# Fitting a nanobody to the helical face of a FolB protein

The surface this nanobody covers is mostly helical, with methionines and small alanines bordered by charged side chains and loops. It belongs to a FolB domain-containing protein from Campylobacterales. Every structure and outcome here comes from prediction, and no binding was measured.

Target sequence: MPYTITIEALQLEAVIGVLDAEREKEQPVTAECEIVYERGEDDVIVDYALVAAMIVDMLKKGQYFLLEDALSEIVEAIKASYPVITAVRLKLCKPQILQNCNVCVEKSIKY

Starting nanobody: QVQLQESGGGLVQAGGSLRLSCAASGGDRKPFGMAWFRQAPGKAREFAAGINWFTGAADYEDSVKGRFTISRDNAKNTMYLQMNSLKPEDTAVYYCAALLQYVGDSWYYPSGYQYWGKGTQVTVSS

Here is the predicted structure of the unmutated complex.
């Protein structure tokens, strides 16, 4: 029986991007994560508080140049941490990089 | 079930160097992180260095910063600790430890880790 965890409006600051200003200062980043998993097989729990904290920690420590690289590493870490996960969607946004839009990149994987 | 095997310990004079290795086997997935803990005679087991397995990002206890370097080889599932400028205070049993998921600040404590090696003795003589 599948369930979906949704982590919405996760807010942090991180060094991310290729621009000179981006390399020198942290910028706001928002994240949205959906995790599909199977419940009850062996009482394994997907701890969504720890997943949210992991996303923040990896972004802050990773100082990624590309959102695509951050997405790939974080999605892999989420699945590896909880084998019962059957799908992960992670979306990362830079809300302040452009004046007139919110720039986001998303990775979605089914297992 | 992850199995961890340390090697590289021994006796060395102060100012010398050693390189510890920890080979991981038996698991069906990558650890989230691995770390070295050390236990000096009569003291608690304490964090020395840790590494995020996905990013390679490292963290160090203050007394070893600049002298110890943790690294990993993903192809060999092996973690290393290069220990330079060794001091008598570094004498301890060094334990390799692995955790399979993010544990927040528990990363700095033995309670955050699910798998442990048997330990390897490092002795630094004056």
């Amino acid at each position: 029986m599948p369930y979906t965890i949704t982590i919405e409006a996760l807010q942090l600051e991180a060094v991310i991007g290729v621009l000179d200003a981006e390399r020198e200062k942290e910028q706001p980043v928002t994240a949205e994560c959906e995790i599909v998993y199977e419940r009850g097989e062996d009482d394994v729990i997907v701890d969504y508080a720890l997943v949210a904290a992991m996303i923040v920690d990896m972004l802050k420590k990773g100082q990624y140049f590309l959102l695509e690289d951050a997405l790939s590493e974080i999605v892999e870490a989420i699945k590896a941490s909880y084998p019962v996960i059957t799908a992960v969607r992670l979306k990362l946004c830079k809300p302040q990089i452009l004046q007139n839009c919110n720039v986001c990149v998303e990775k979605s994987i089914k297992y | 079930q992850v199995q961890l095997q340390e090697s590289g310990g021994g006796l060395v004079q102060a100012g010398g160097s050693l390189r510890l290795s920890c080979a991981a086997s038996g698991g069906d997935r990558k650890p989230f992180g691995m770390a070295w803990f050390r236990q000096a005679p009569g003291k608690a087991r304490e964090f020395a260095a840790g590494i995020n397995w996905f990013t390679g990002a490292a963290d160090y206890e203050d007394s070893v910063k600049g002298r110890f370097t943790i690294s990993r080889d993903n192809a060999k599932n092996t973690m290393y600790l290069q220990m330079n400028s060794l001091k008598p205070e570094d004498t301890a049993v060094y334990y390799c430890a692995a955790l399979l998921q993010y544990v927040g600040d528990s990363w700095y404590y033995p309670s955050g880790y699910q798998y442990w090696g048997k330990g390897t003795q490092v002795t630094v003589s004056s």

Numbering runs sequentially along each chain, without an antibody scheme. The binder starts with all three of its binding loops on the target. In CDR1, R29 hydrogen-bonds to the backbone of target A80 and rests on P83, K30 forms a salt bridge with target E76, and F32 lies on target M54 and A77. F54 in CDR2 covers target E76, A77 and A80. In CDR3, Q101 meets target S81 and Y82, while Y102 spans target L50, A53, M54 and D57.

Each round makes substitutions in the best design so far and is compared with it.

## The patch around target A77 and A80

What happens with R29L in CDR1 and F54H in CDR2? The design ranks lower, and no reliable pose emerges. Leucine lacks arginine's hydrogen-bonding tip, and histidine offers the target's alanines a smaller, more polar ring. Either could matter.

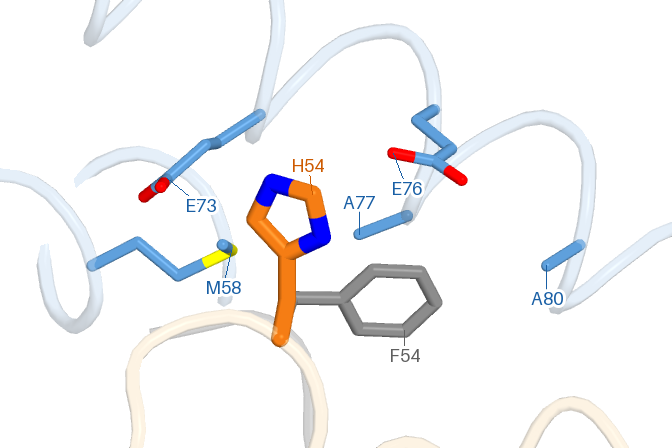
F54H overlaid on the earlier pose near target E76, A77 and A80, with the old side chain gray, the new one orange and the target blue. Dashes in these pictures mark polar contacts in a single prediction; the text goes by what most predictions agree on, which may be fewer bonds.

How does F54W fare alongside Y102G in CDR3? The predicted effect is negative, and the placement becomes uncertain. Tryptophan may crowd the alanine patch, while glycine removes the ring that covered target L50 to D57.

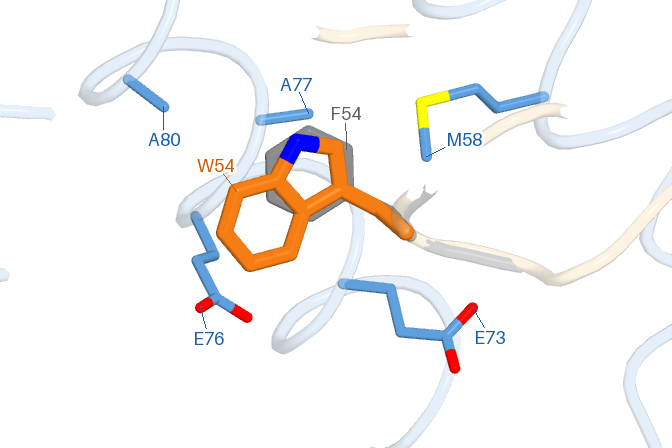
F54W on the earlier pose, beside target E76, A77 and A80.

What about F54L with Q101K? This pair ranks lower and has no dependable pose. Leucine stays hydrophobic but gives up the flat ring, and lysine brings a charge toward target S81 and Y82. Their effects cannot be separated, and the starting design stays.

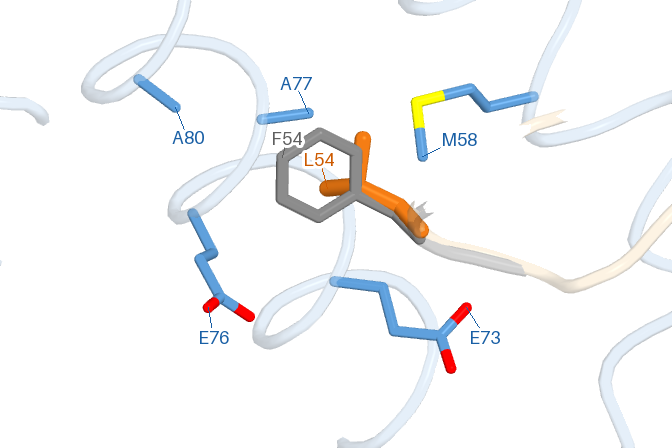
F54L superimposed on the earlier pose near target A77 and A80.

## CDR1 and the target's methionines

Where do R29S, F32V and the CDR2 substitution N52I lead? To a lower rank, without a trustworthy pose. Binder N52 only grazed target M58, so the likelier costs are the shortened side chains, which may no longer reach target P83, M54 and A77.

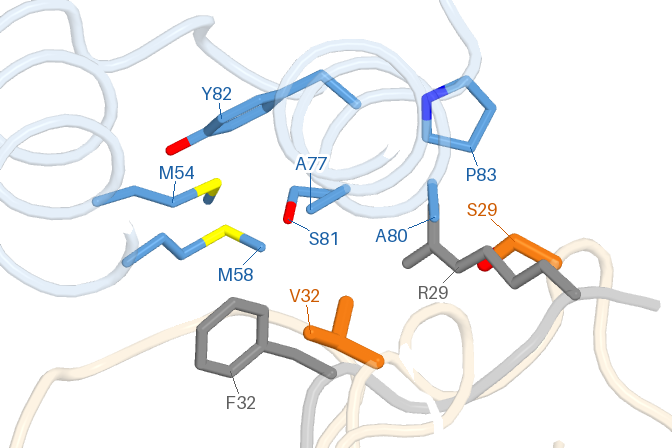
F32V and R29S near target M54, A77, A80 and P83.

What follows from F32Y with Y109E in CDR3? The design ranks higher, and both are carried forward. Binder Y32 keeps target M54 and A77 and adds M58; methionine's flexible, sulfur-containing chain generally sits well against aromatic rings. Position 109 has no lasting target contact before or after, so tyrosine is the more visible explanation, though it is not tested alone.

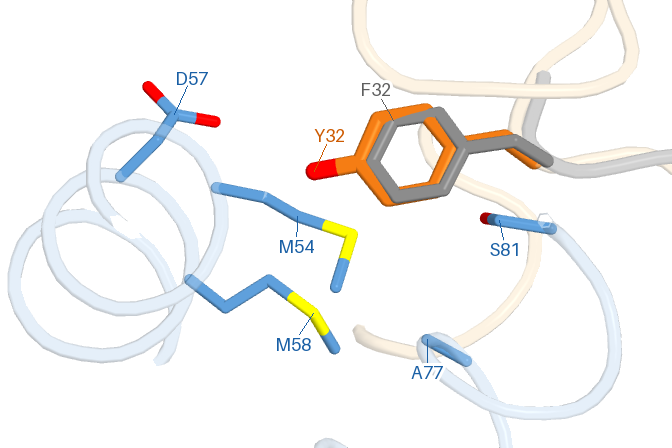
F32Y beside target M54, M58 and A77.

## CDR2 and the loops beside it

How does R29F combine with T55N in CDR2? The predicted effect is strongly negative, and the pose is unresolved. Phenylalanine cannot make R29's side-chain hydrogen bond, and asparagine replaces a threonine that lay against target M58 and G62. This round cannot assign the loss to either.

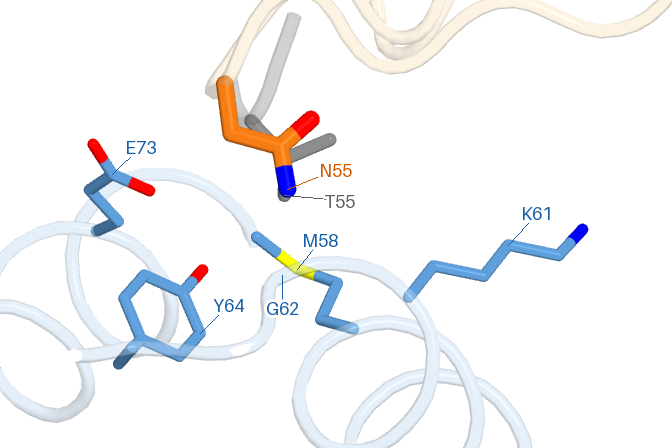
T55N on the earlier pose, near target M58, G62 and Y64.

What do F54G and the CDR3 substitutions L100A and Y102K do? The design ranks far lower and finds no convincing placement. Binder L100 only brushed target S81, but F54 lay on target M58, E76 and A77, and Y102 on A53, M54 and D57. Removing both rings probably strips away much of the packing.

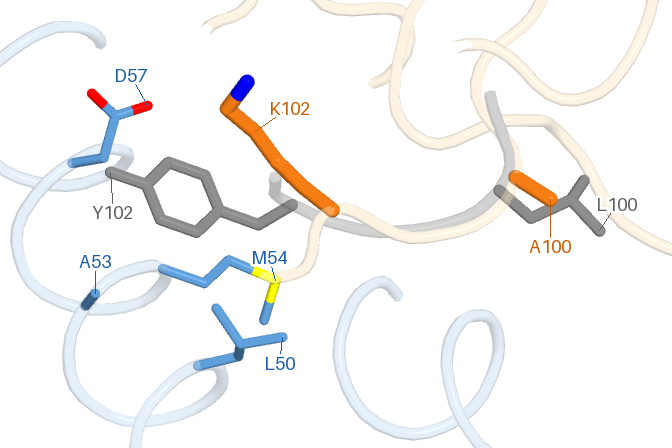
Y102K and L100A overlaid on the earlier pose by target L50, A53, M54 and D57.

And T55N with G33A in CDR1 and Q114D in CDR3? Here the predicted effect is positive, and all three are kept. Binder N55 still touches target M58 but trades G62 for Y64, where its amide suits a new hydrogen bond. Binder F54 regains target A80, and binder A57 now meets target K61. Positions 33 and 114 make no sustained contact, though they could shape the loops. Since T55N also appeared beside R29F, suspicion for that earlier loss shifts toward R29F.

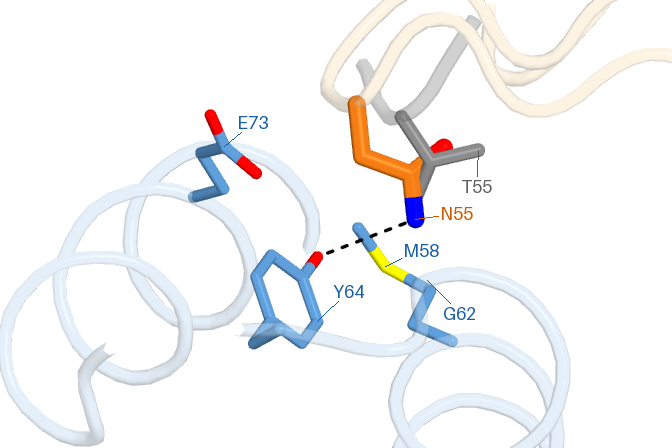
T55N among target M58, G62, Y64 and E73.

What comes of R29I with F54Y? A far lower rank, with no reliable pose. Isoleucine gives up R29's hydrogen bond, now to the backbone of target S81. Tyrosine keeps the ring over target A77 and A80 but adds a hydroxyl that may fit poorly there.

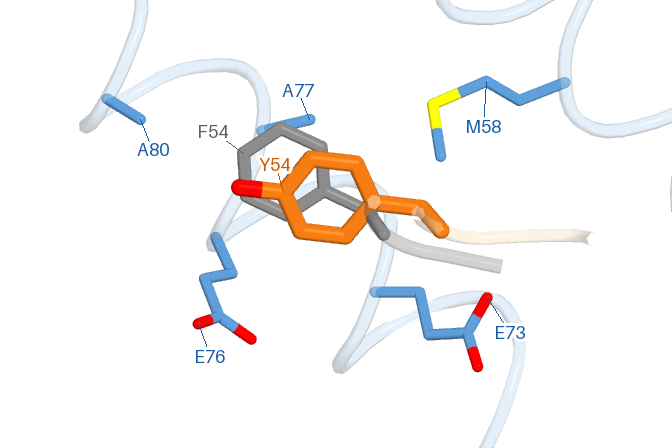
F54Y beside target E76, A77 and A80.

## The helix end at target S81

How do three CDR3 substitutions, Q101R, S106R and Y108L, perform? The design ranks higher, and all three join the best design so far. Binder Q101 had come to lean only on target S81, whereas R101 hydrogen-bonds to its backbone and also lies against Y82. Backbone carbonyls at a helix end are often free to accept arginine's hydrogen bonds, which may explain the gain. Position 106 stays clear of the target and position 108 loses a faint touch on target K61, so their contributions are unclear.

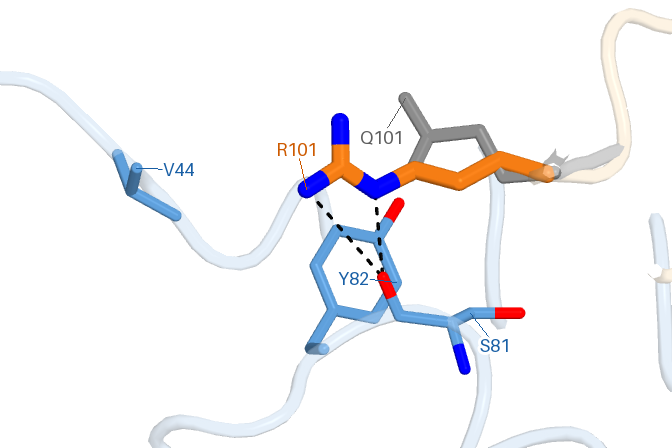
Q101R near target V44, S81 and Y82.

## CDR1 and CDR2 across the helices

What if R29F accompanies two reversions, Y32F and N55T? The design ranks far lower. Binder F29 loses arginine's hydrogen bonds to target A80 and S81 and its contact with P83. F32 keeps the target methionines but lets go of A77, and T55 merely skims target M58, Y64 and E73, without the hydrogen bond. Binder F54 also loses target A80, and binder A57 loses K61, suggesting a general loosening.

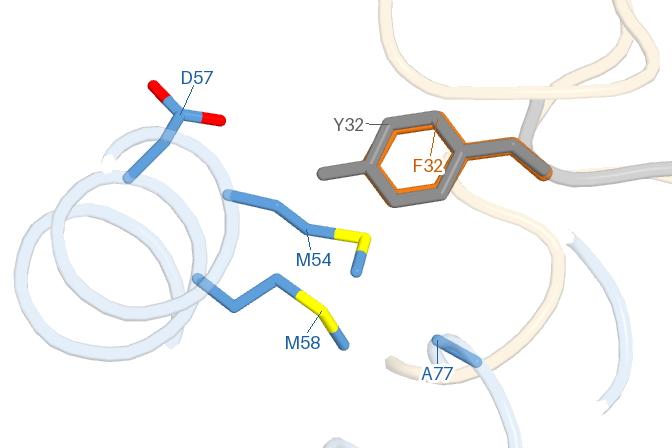
Y32F near target M54, M58 and A77.

How do R29T, F54D and N55M turn out? The predicted effect is strongly negative, leaving the placement in doubt. Aspartate would put a negative charge beside target E76, threonine is probably too short to replace arginine, and methionine lacks the amide that bonded to target Y64.

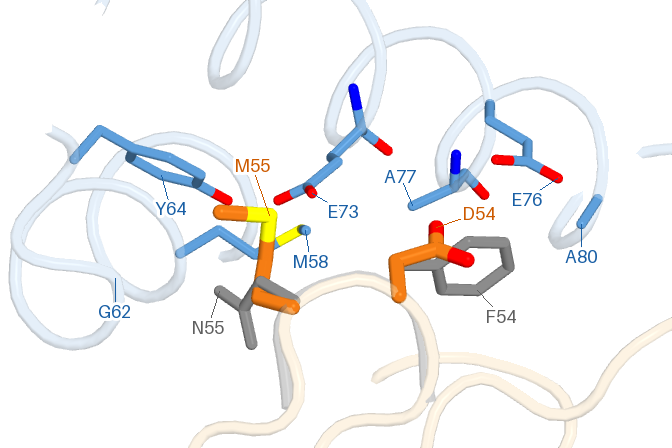
N55M and F54D on the earlier pose, near target M58, Y64, E76 and A77.

What is the result of R29L, Y32E and N55L? This design ranks far lower, with no settled pose. The leucines remove hydrogen-bonding groups at both edges of the site, while glutamate brings charge to the hydrophobic surface of target M54 and M58. Any of these could contribute.

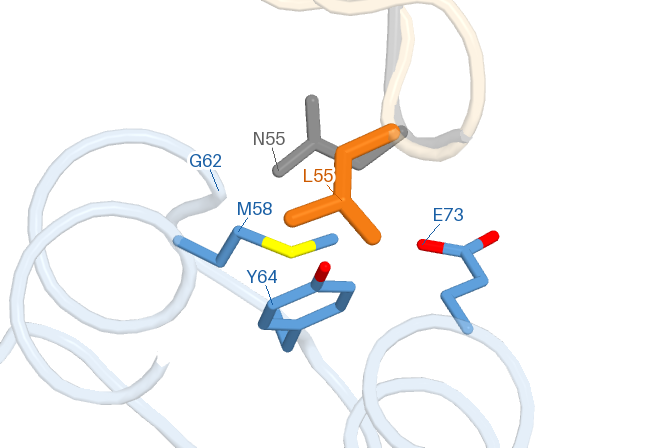
N55L overlaid on the earlier pose by target M58 and Y64.

What about Y32D, F54I and N55A? The rank falls a long way, and no credible pose remains. Two rings leave the target's methionine and alanine surface together, and alanine cannot hydrogen-bond to target Y64 through its side chain.

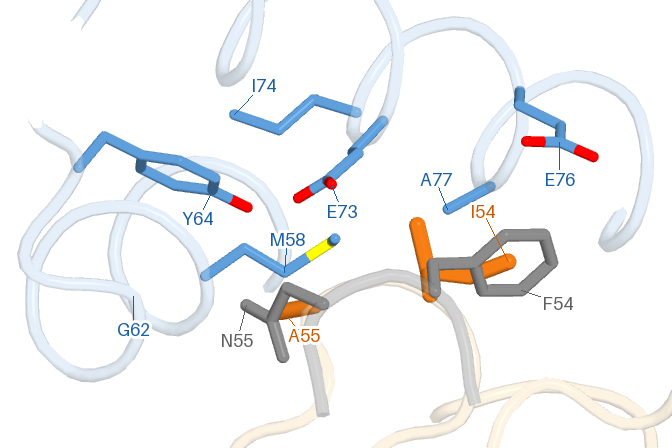
F54I and N55A on the earlier pose, near target M58, Y64, E76 and A77.

How do R29P and Y32F fare together? The predicted effect is negative. Binder P29 makes no stable target contact, and F32 again holds target M54 and M58 but loses A77. The drop is smaller than with R29F, Y32F and N55T, which fits a role for N55, although position 29 differs too.

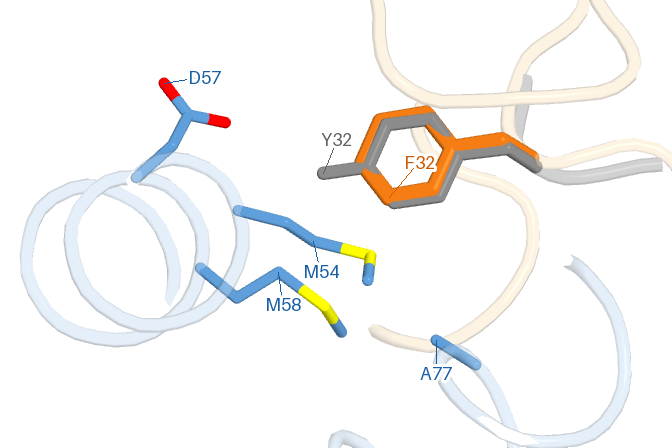
Y32F beside target M54, D57, M58 and A77.

## CDR3 and target L50 to D57

What happens with L100Y and Y102M? The design ranks far lower, and its pose is uncertain. Methionine may not match the broad ring that covered target L50, A53, M54 and D57, and tyrosine adds bulk where binder L100 scarcely reached target S81.

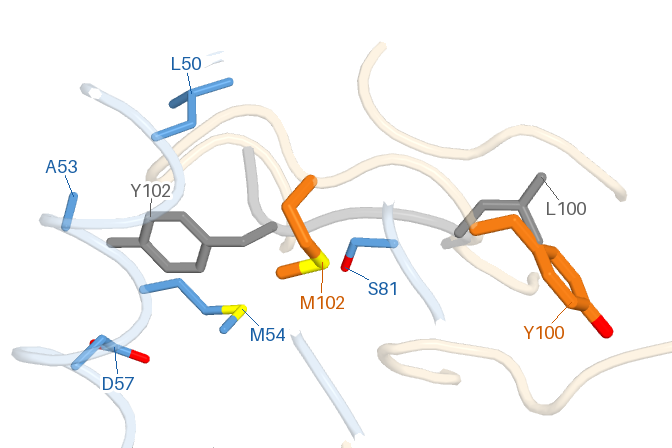
Y102M and L100Y superimposed on the earlier pose near target L50, M54, D57 and S81.

## The whole interface

The best design overall comes from the Q101R round. It carries F32Y, G33A, T55N, Q101R, S106R, Y108L, Y109E and Q114D, ranks far higher than the start and has a confidently predicted interface.

Final nanobody: QVQLQESGGGLVQAGGSLRLSCAASGGDRKPYAMAWFRQAPGKAREFAAGINWFNGAADYEDSVKGRFTISRDNAKNTMYLQMNSLKPEDTAVYYCAALLRYVGDRWLEPSGYDYWGKGTQVTVSS

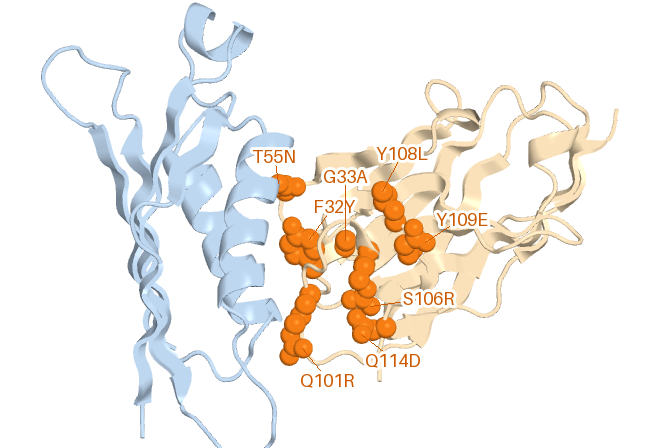
The final complex, with the target pale blue, the binder pale orange and the changed side chains as orange spheres.

The predictions favor three aromatic side chains across the helices: binder Y32 on target M54, M58 and A77, F54 on target E76, A77 and A80, and Y102 on target L50, A53, M54 and D57. Around them they favor polar groups with reach. Arginines at binder positions 29 and 101 bond to the backbone at the helix end near target S81, and N55 bonds to target Y64. Binder K30 keeps its salt bridge with target E76, though it was never varied.

The predictions disfavor replacing R29, F54 or Y102, even with similar residues, as well as acidic side chains at binder positions 32 and 54 and nonpolar ones at 55. Because every round combined substitutions, these preferences are inferred from patterns and are not established for any single position.